# A nanobody against an Arsenicicoccus GNAT family N-acetyltransferase

The surface covered by this nanobody consisted of two strand segments, an adjoining loop and nearby helical residues of a GNAT family N-acetyltransferase from Arsenicicoccus. It mixed acidic side chains with nonpolar ones.

Target sequence: MTDVQVTNNPEQHRYEARIDGELAGFAEYQLTDDLAEFTHTEVDPAFEGKGVGSALARYGLDDVREQGTRKVKPTCPFIKGWIERHREYEPLVYGG

Starting nanobody: QVQLVESGGGLVQAGGSLRLSCAASGSSSGFASMGWYRQAPGKQREVVATSSVLFPTKYADSVKGRFTISRDNDKNTVDLQMNNLKPEDTADYYCRASDYGYGAGGPSYWGQGTQVTVSS

Computed backbone of the complex, before any changes:
Amino acid sequence: MTDVQVTNNPEQHRYEARIDGELAGFAEYQLTDDLAEFTHTEVDPAFEGKGVGSALARYGLDDVREQGTRKVKPTCPFIKGWIERHREYEPLVYGG
Amino acid sequence: QVQLVESGGGLVQAGGSLRLSCAASGSSSGFASMGWYRQAPGKQREVVATSSVLFPTKYADSVKGRFTISRDNDKNTVDLQMNNLKPEDTADYYCRASDYGYGAGGPSYWGQGTQVTVSS
């Protein structure tokens, strides 16, 4: 059973995914008062196929929605594509 | 176009050493990650070692302490020093590289492989 743990690291401006305590991936962001821009997503190839990218996208988008102060600007191709496949997040997108 | 060429495989006695080398060419943006994978007959391909500018170096548990990955970014090469080889290390060894600027689901590239056989 693969258990992907995602946390926010505000000092590094990124969400971080861990498996068994090892950093498996991250989703970087830049914040303004009203925007959360998701700029870059990386998954360690050693952890490929374990749902790391999806966990980062889901957690990060849910976190922005729950805080309720920002819209999302998905300049990262992975997050942009993930939102296109998960249309429940489209209202969260800036200009959407 | 990206090309990866492995070398250094061969037949070796248990307890011996080999050094694999992989030369990568054709990327204008560089490679975020390079690594070695292996596939034994009848088994799935598994990660052996990875070297990344973004993540700590990682080794499969079965090779820790025996294998060392090293990378030369100027030459776009990645080597795998394999010491204290065991018959279970017998496999085709593949080099993998991923271009800079792509995240999850972005392109990665594979070499053709080099055979390592460890005899007891």
């Amino acid at each position: 059973m693969t258990d992907v743990q995602v946390t926010n690291n505000p000092e590094q401006h990124r969400y971080e995914a861990r498996i068994d305590g090892e950093l498996a991936g991250f989703a970087e962001y830049q914040l303004t008062d009203d925007l959360a821009e998701f700029t870059h997503t990386e998954v360690d190839p050693a952890f490929e196929g374990k749902g790391v990218g999806s966990a980062l996208a889901r957690y990060g988008l849910d976190d922005v929605r729950e805080q309720g102060t920002r819209k999302v600007k998905p300049t990262c191709p992975f997050i942009k594509g993930w939102i296109e496949r998960h249309r429940e997040y489209e209202p969260l997108v800036y200009g959407g | 176009q990206v090309q990866l060429v492995e070398s250094g495989g061969g037949l070796v006695q248990a307890g011996g050493s080999l050094r694999l080398s992989c030369a990568a060419s054709g990327s204008s943006s560089g490679f975020a990650s390079m690594g070695w994978y292996r596939q034994a007959p009848g088994k799935q391909r598994e990660v052996v070692a990875t070297s990344s500018v973004l993540f700590p170096t990682k080794y499969a548990d079965s090779v820790k302490g025996r294998f060392t990955i090293s990378r030369d970014n100027d030459k776009n090469t990645v080597d795998l020093q394999m010491n204290n080889l065991k018959p279970e290390d017998t496999a085709d060894y593949y080099c993998r590289a991923s271009d800079y600027g792509y995240g999850a689901g972005g392109p990665s590239y594979w070499g053709q492989g080099t055979q390592v056989t460890v005899s007891s």

Residues are numbered sequentially along each chain, without an antibody scheme. All structures and binding effects described here were computed, and none was measured.

At the start, the binder's CDR2 loop placed L54 against target E42 and F55 across target L23–F26 and E42–D44. Binder K58 formed a salt bridge with target D44, and R96 in CDR3 formed another with target E48. Each variant was compared with its parent, the best design up to that point, which stayed unchanged unless mutations were kept.

1. L54K+G103K lowered computed binding. Binder L54 had rested on target E42, and G103 in CDR3 had grazed target T41 and E42. Lysines might seem suited to a nearby glutamate, but the variant could not be placed reliably, leaving the cause open.

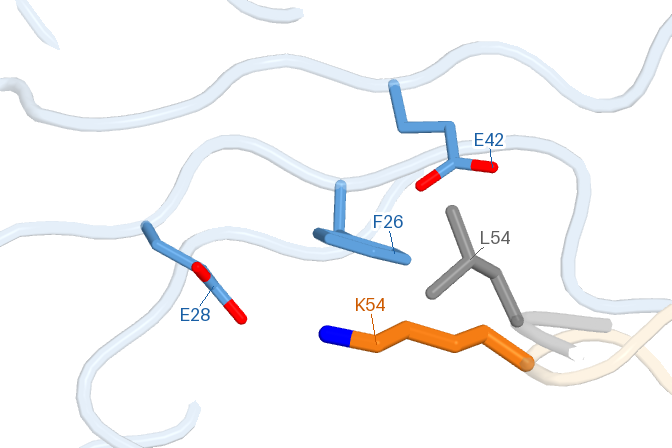
L54K beside target F26, E28 and E42, with the old side chain gray, the new one orange and target residues blue. Only one of the repeated predictions is pictured each time, with dashes for its possible hydrogen bonds; the text counts only contacts that most of the models share.

2. F55E+A104F was predicted to impair binding. No dependable pose emerged. Exchanging the ring that spanned both target strands for a carboxylate near target E42 and D44 probably hurt, although A104F may have contributed.

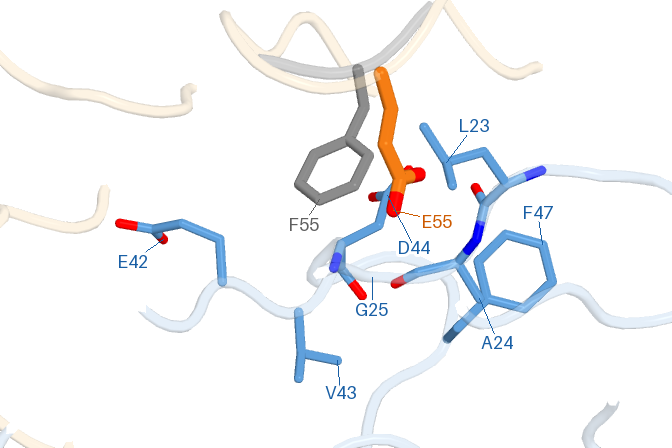
F55E, laid onto the parent's pose, near target L23–G25 and E42–D44.

3. S33M gave a predicted gain and was kept. In CDR1, serine had only brushed target P45, whereas the longer, nonpolar methionine packed against its ring. The backbone of binder G101 also gained a hydrogen bond to target E42, and either contact could have helped.

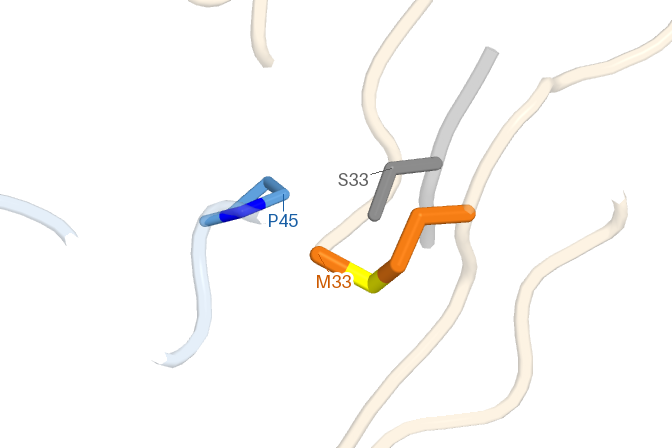
S33M beside target P45.

4. With F55Y+R96K, computed binding fell sharply. The mutations added a hydroxyl to a closely surrounded ring and shortened the side chain that had reached target E48. Without a trustworthy pose, neither could be singled out.

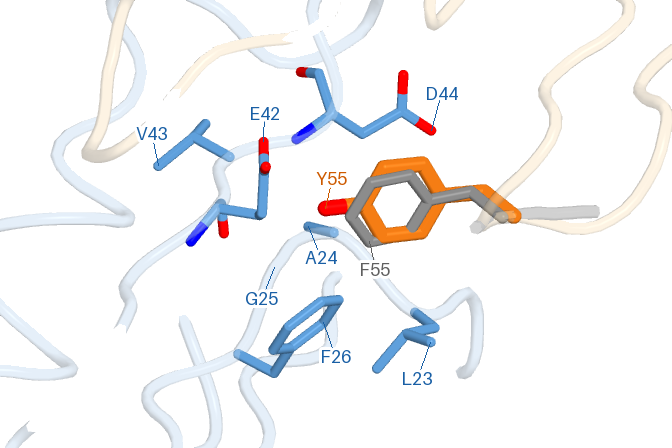
F55Y among target L23–F26 and E42–D44.

5. F55H was predicted to be severely damaging. The variant had no convincing pose, but this single mutation isolated position 55. Histidine is smaller and more polar than phenylalanine, so it probably could not replace the broad packing across the target strands.

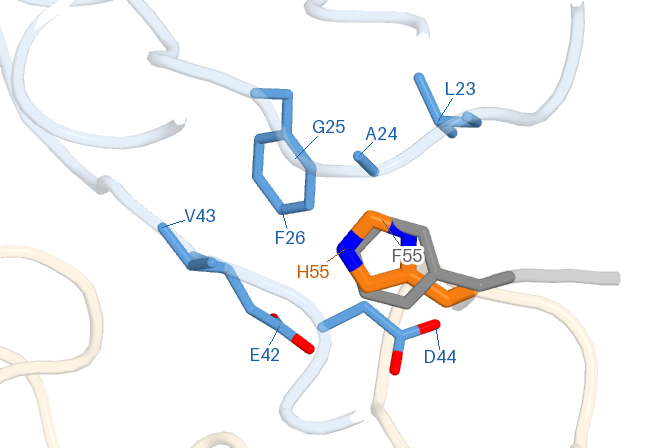
F55H among target L23–F26 and E42–D44.

6. Y102N+A104Y was predicted to improve binding, and both mutations were carried forward. Where alanine had scarcely reached the target, Y104 packed against target P77 and F78, ring-bearing residues that suit an aromatic partner. A backbone hydrogen bond to target E42 now came from binder N102 instead of G101, and binder S98 and Y100 settled onto target P45. The credit could not be divided between the mutations.

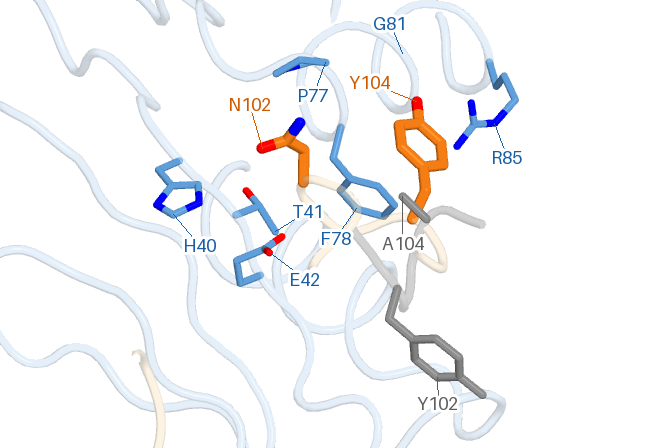
A104Y and Y102N near target H40–E42, P77 and F78, with the parent laid onto the new pose.

7. K58I+Y100N brought a large predicted loss. Binder K58 had lain against target F47, and Y100 against target E42 and P45. Shorter side chains may have given up this packing, but no reliable pose was available to check.

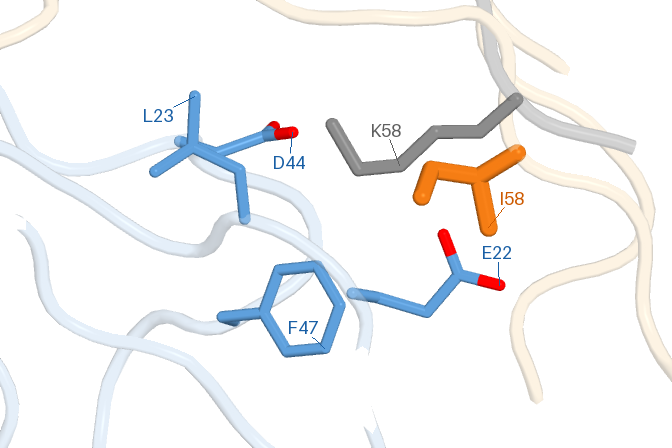
K58I near target E22, L23, D44 and F47.

8. L54V sent computed binding far down. Valine still touched target F26, but binder S98 left target P45 and binder N102 lost its hydrogen bond to target E42. The shorter, beta-branched side chain may have altered how the neighbouring loops sat.

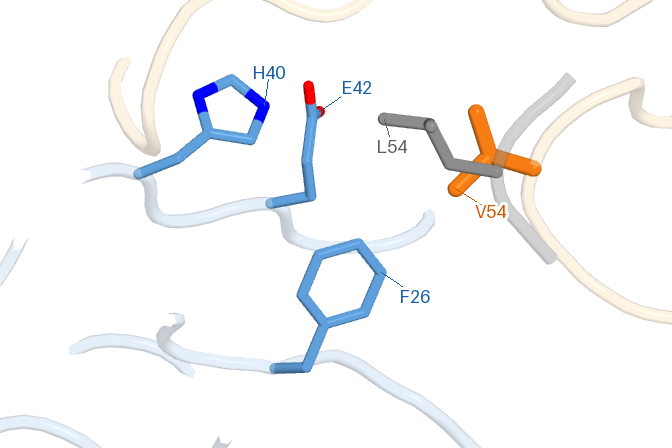
L54V beside target F26, H40 and E42.

9. K58N+N102I was predicted to impair binding greatly. The pose shifted: binder residue 58 moved from target F47 to A46, and residue 102 lost its backbone bond to target E42. Binder Y104 gained contacts with target T41 and E42, which apparently did not offset the losses, including those of binder R96 and S98 at target P45.

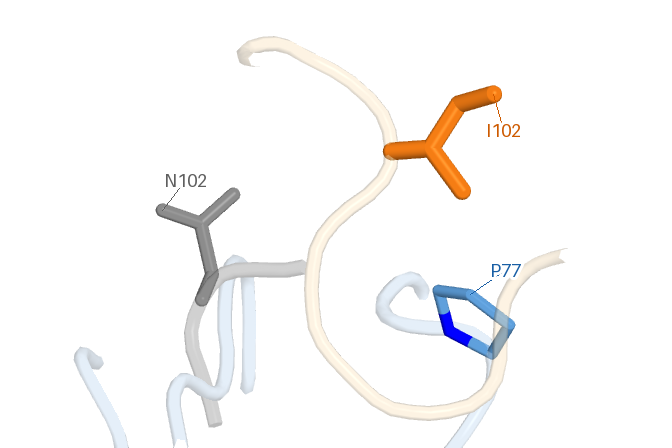
N102I near target P77, with the parent laid onto the new pose.

10. F55L+P56A produced a steep predicted loss, and the binder could not be positioned with confidence. Leucine kept the nonpolar character but lacked the flat ring. Binder P56 had only skimmed target L23, though replacing it could also have loosened CDR2.

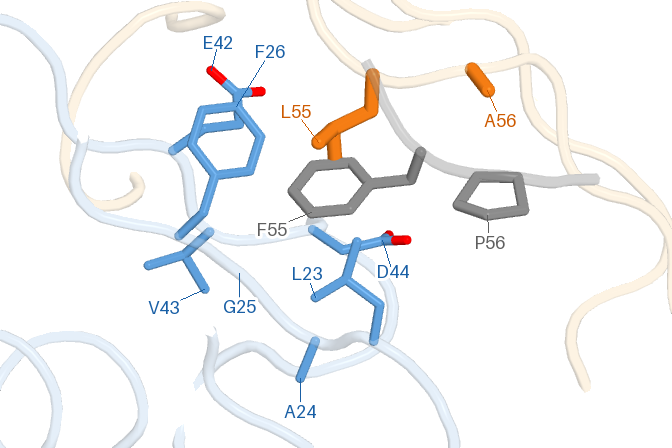
F55L and P56A near target L23–F26 and E42–D44.

11. G103D was predicted to be strongly damaging. Glycine's backbone had hydrogen-bonded to target T41 and E42, while aspartate held no lasting contact, and binder R96, S98 and N102 lost interactions too. A negative charge near target E42, or reduced backbone freedom, may have displaced CDR3.

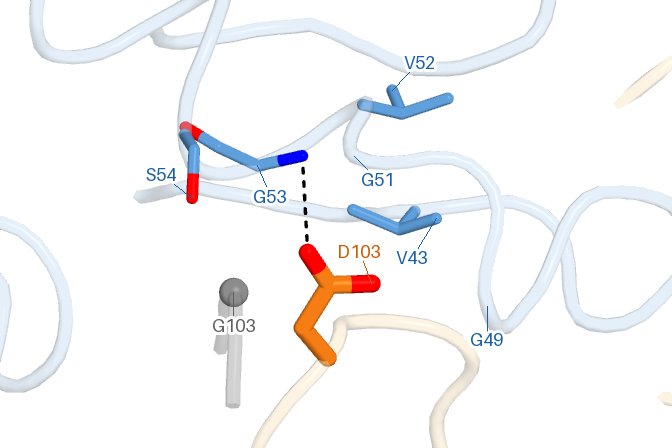
G103D with target V43, G49 and G51–S54, with the parent laid onto the new pose.

12. Computed binding went down with Y104R. Arginine kept contact with target F78 but lost P77, and binder N102 lost its bond to target E42. The new positive charge also lay near target R85, suggesting repulsion on top of reduced packing.

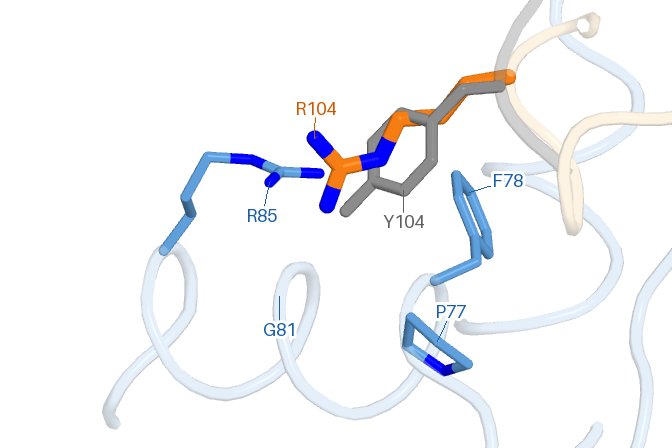
Y104R near target P77, F78, G81 and R85.

13. L54Y was predicted to be advantageous and entered the parent. Leucine had been resting on target F26 alone, whereas tyrosine also reached H40 and E42, and binder K58 gained a salt bridge with target E22. The larger ring's wider coverage plausibly outweighed the contacts that CDR3 gave up at target E42 and P45.

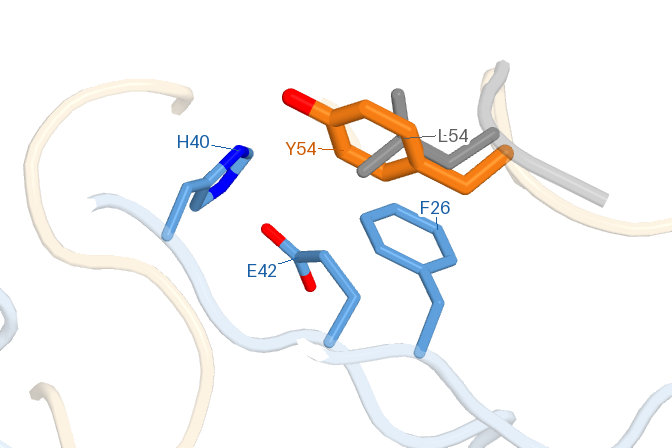
L54Y beside target F26, H40 and E42.

14. Y104A caused a large predicted loss. In this parent, tyrosine had covered target T41–V43 and F78. Alanine preserved the backbone hydrogen bond with target T41 but lost packing on T41 and E42, suggesting that the side chain's bulk mattered beyond that bond.

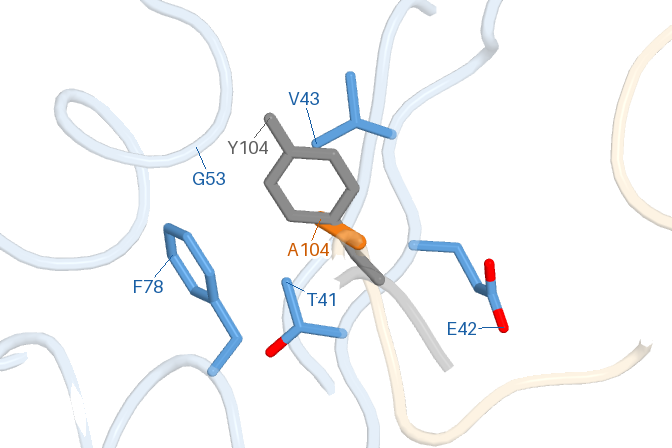
Y104A among target T41–V43, G53 and F78.

15. M33S+D99P raised computed binding, and both mutations were retained. Restoring serine gave up the methionine's packing on target P45, and binder residue 99 made no stable contact before or after. The contacts therefore did not explain the gain. Proline may have stiffened CDR3, or removing a negative charge may have suited the acidic surface.

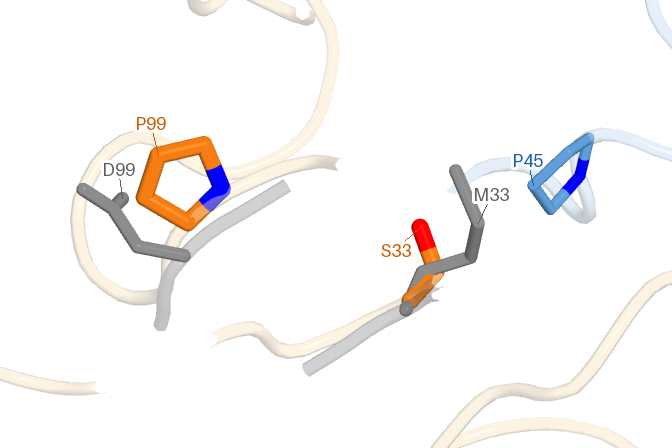
M33S and D99P with target P45.

16. G103Q was predicted to impair binding. Glycine had only light contact in this parent, while glutamine hydrogen-bonded to the backbone of target T39 and T41 and lay against target H40 and P77. These added contacts did not account for the loss; perhaps the loop relied on glycine's conformational freedom.

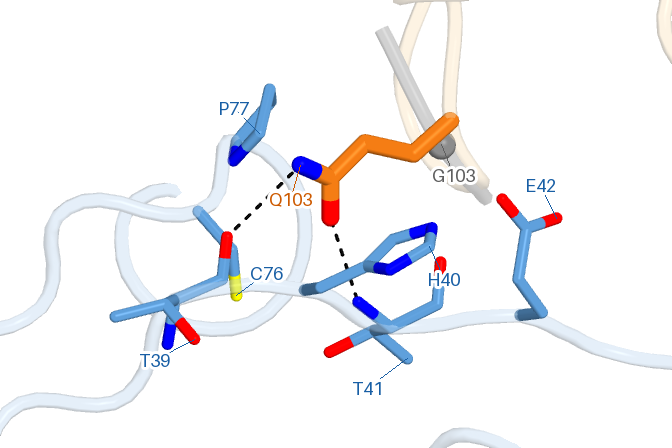
G103Q near target T39–E42, C76 and P77.

17. F55W+G103Y drove computed binding steeply down, leaving no credible pose. Tryptophan may have been too large for phenylalanine's site on the target strands, and tyrosine replaced a glycine that had already resisted substitution. Either could have been responsible.

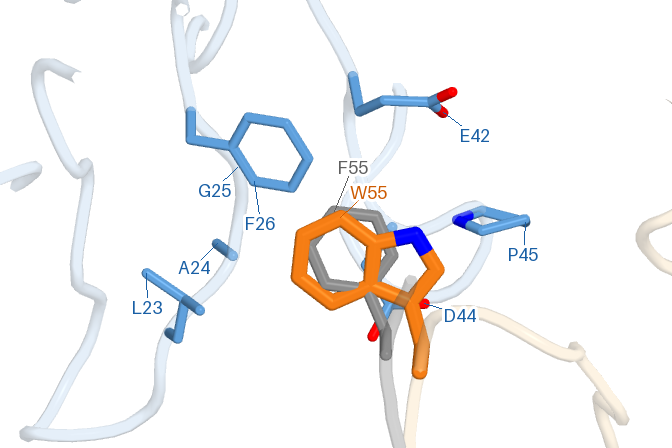
F55W near target L23–F26, E42, D44 and P45.

18. Y54F+Y104A resulted in a predicted loss. Phenylalanine kept tyrosine's contacts with target F26, H40 and E42, while residue 104 lost contact with target G53. Variant 14 made Y104A the likelier cause, but the hydroxyl at binder position 54 was never tested alone.

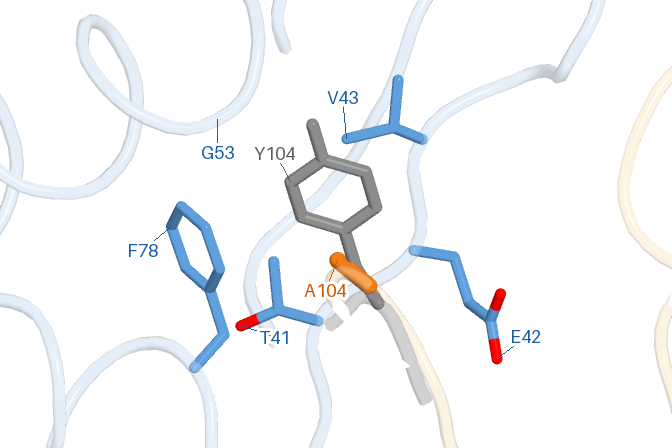
Y104A beside target T41–V43, G53 and F78.

The best design was variant 15, carrying L54Y+D99P+Y102N+A104Y relative to the start. Its predicted binding was far better than the starting nanobody's, and its interface was modelled with confidence.

Final sequence: QVQLVESGGGLVQAGGSLRLSCAASGSSSGFASMGWYRQAPGKQREVVATSSVYFPTKYADSVKGRFTISRDNDKNTVDLQMNNLKPEDTADYYCRASPYGNGYGGPSYWGQGTQVTVSS

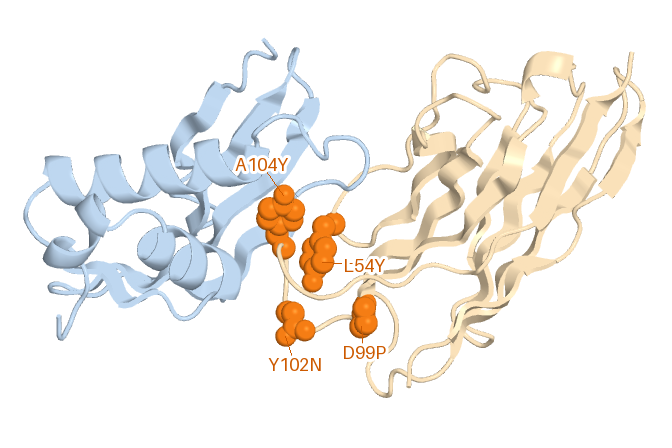
The final complex, with the target pale blue, the binder pale orange and side chains that differ from the start as orange spheres.

The predictions favored an interface carried by three aromatic binder residues. F55 spanned target L23–F26 and E42–D44, Y54 covered target F26, H40 and E42, and Y104 packed against target T41–V43, G53 and F78 while its backbone bonded to T41. Beside them, binder K58 and R96 supplied positive charges for target D44 and E48, though neither was mutated alone. The favored CDR3 kept glycine at 103 and included P99 and N102, each of which arrived with another mutation.

The predictions argued against replacing binder F55, shrinking position 54 to valine, putting alanine or arginine at 104, and adding a side chain at 103, even one that made new contacts.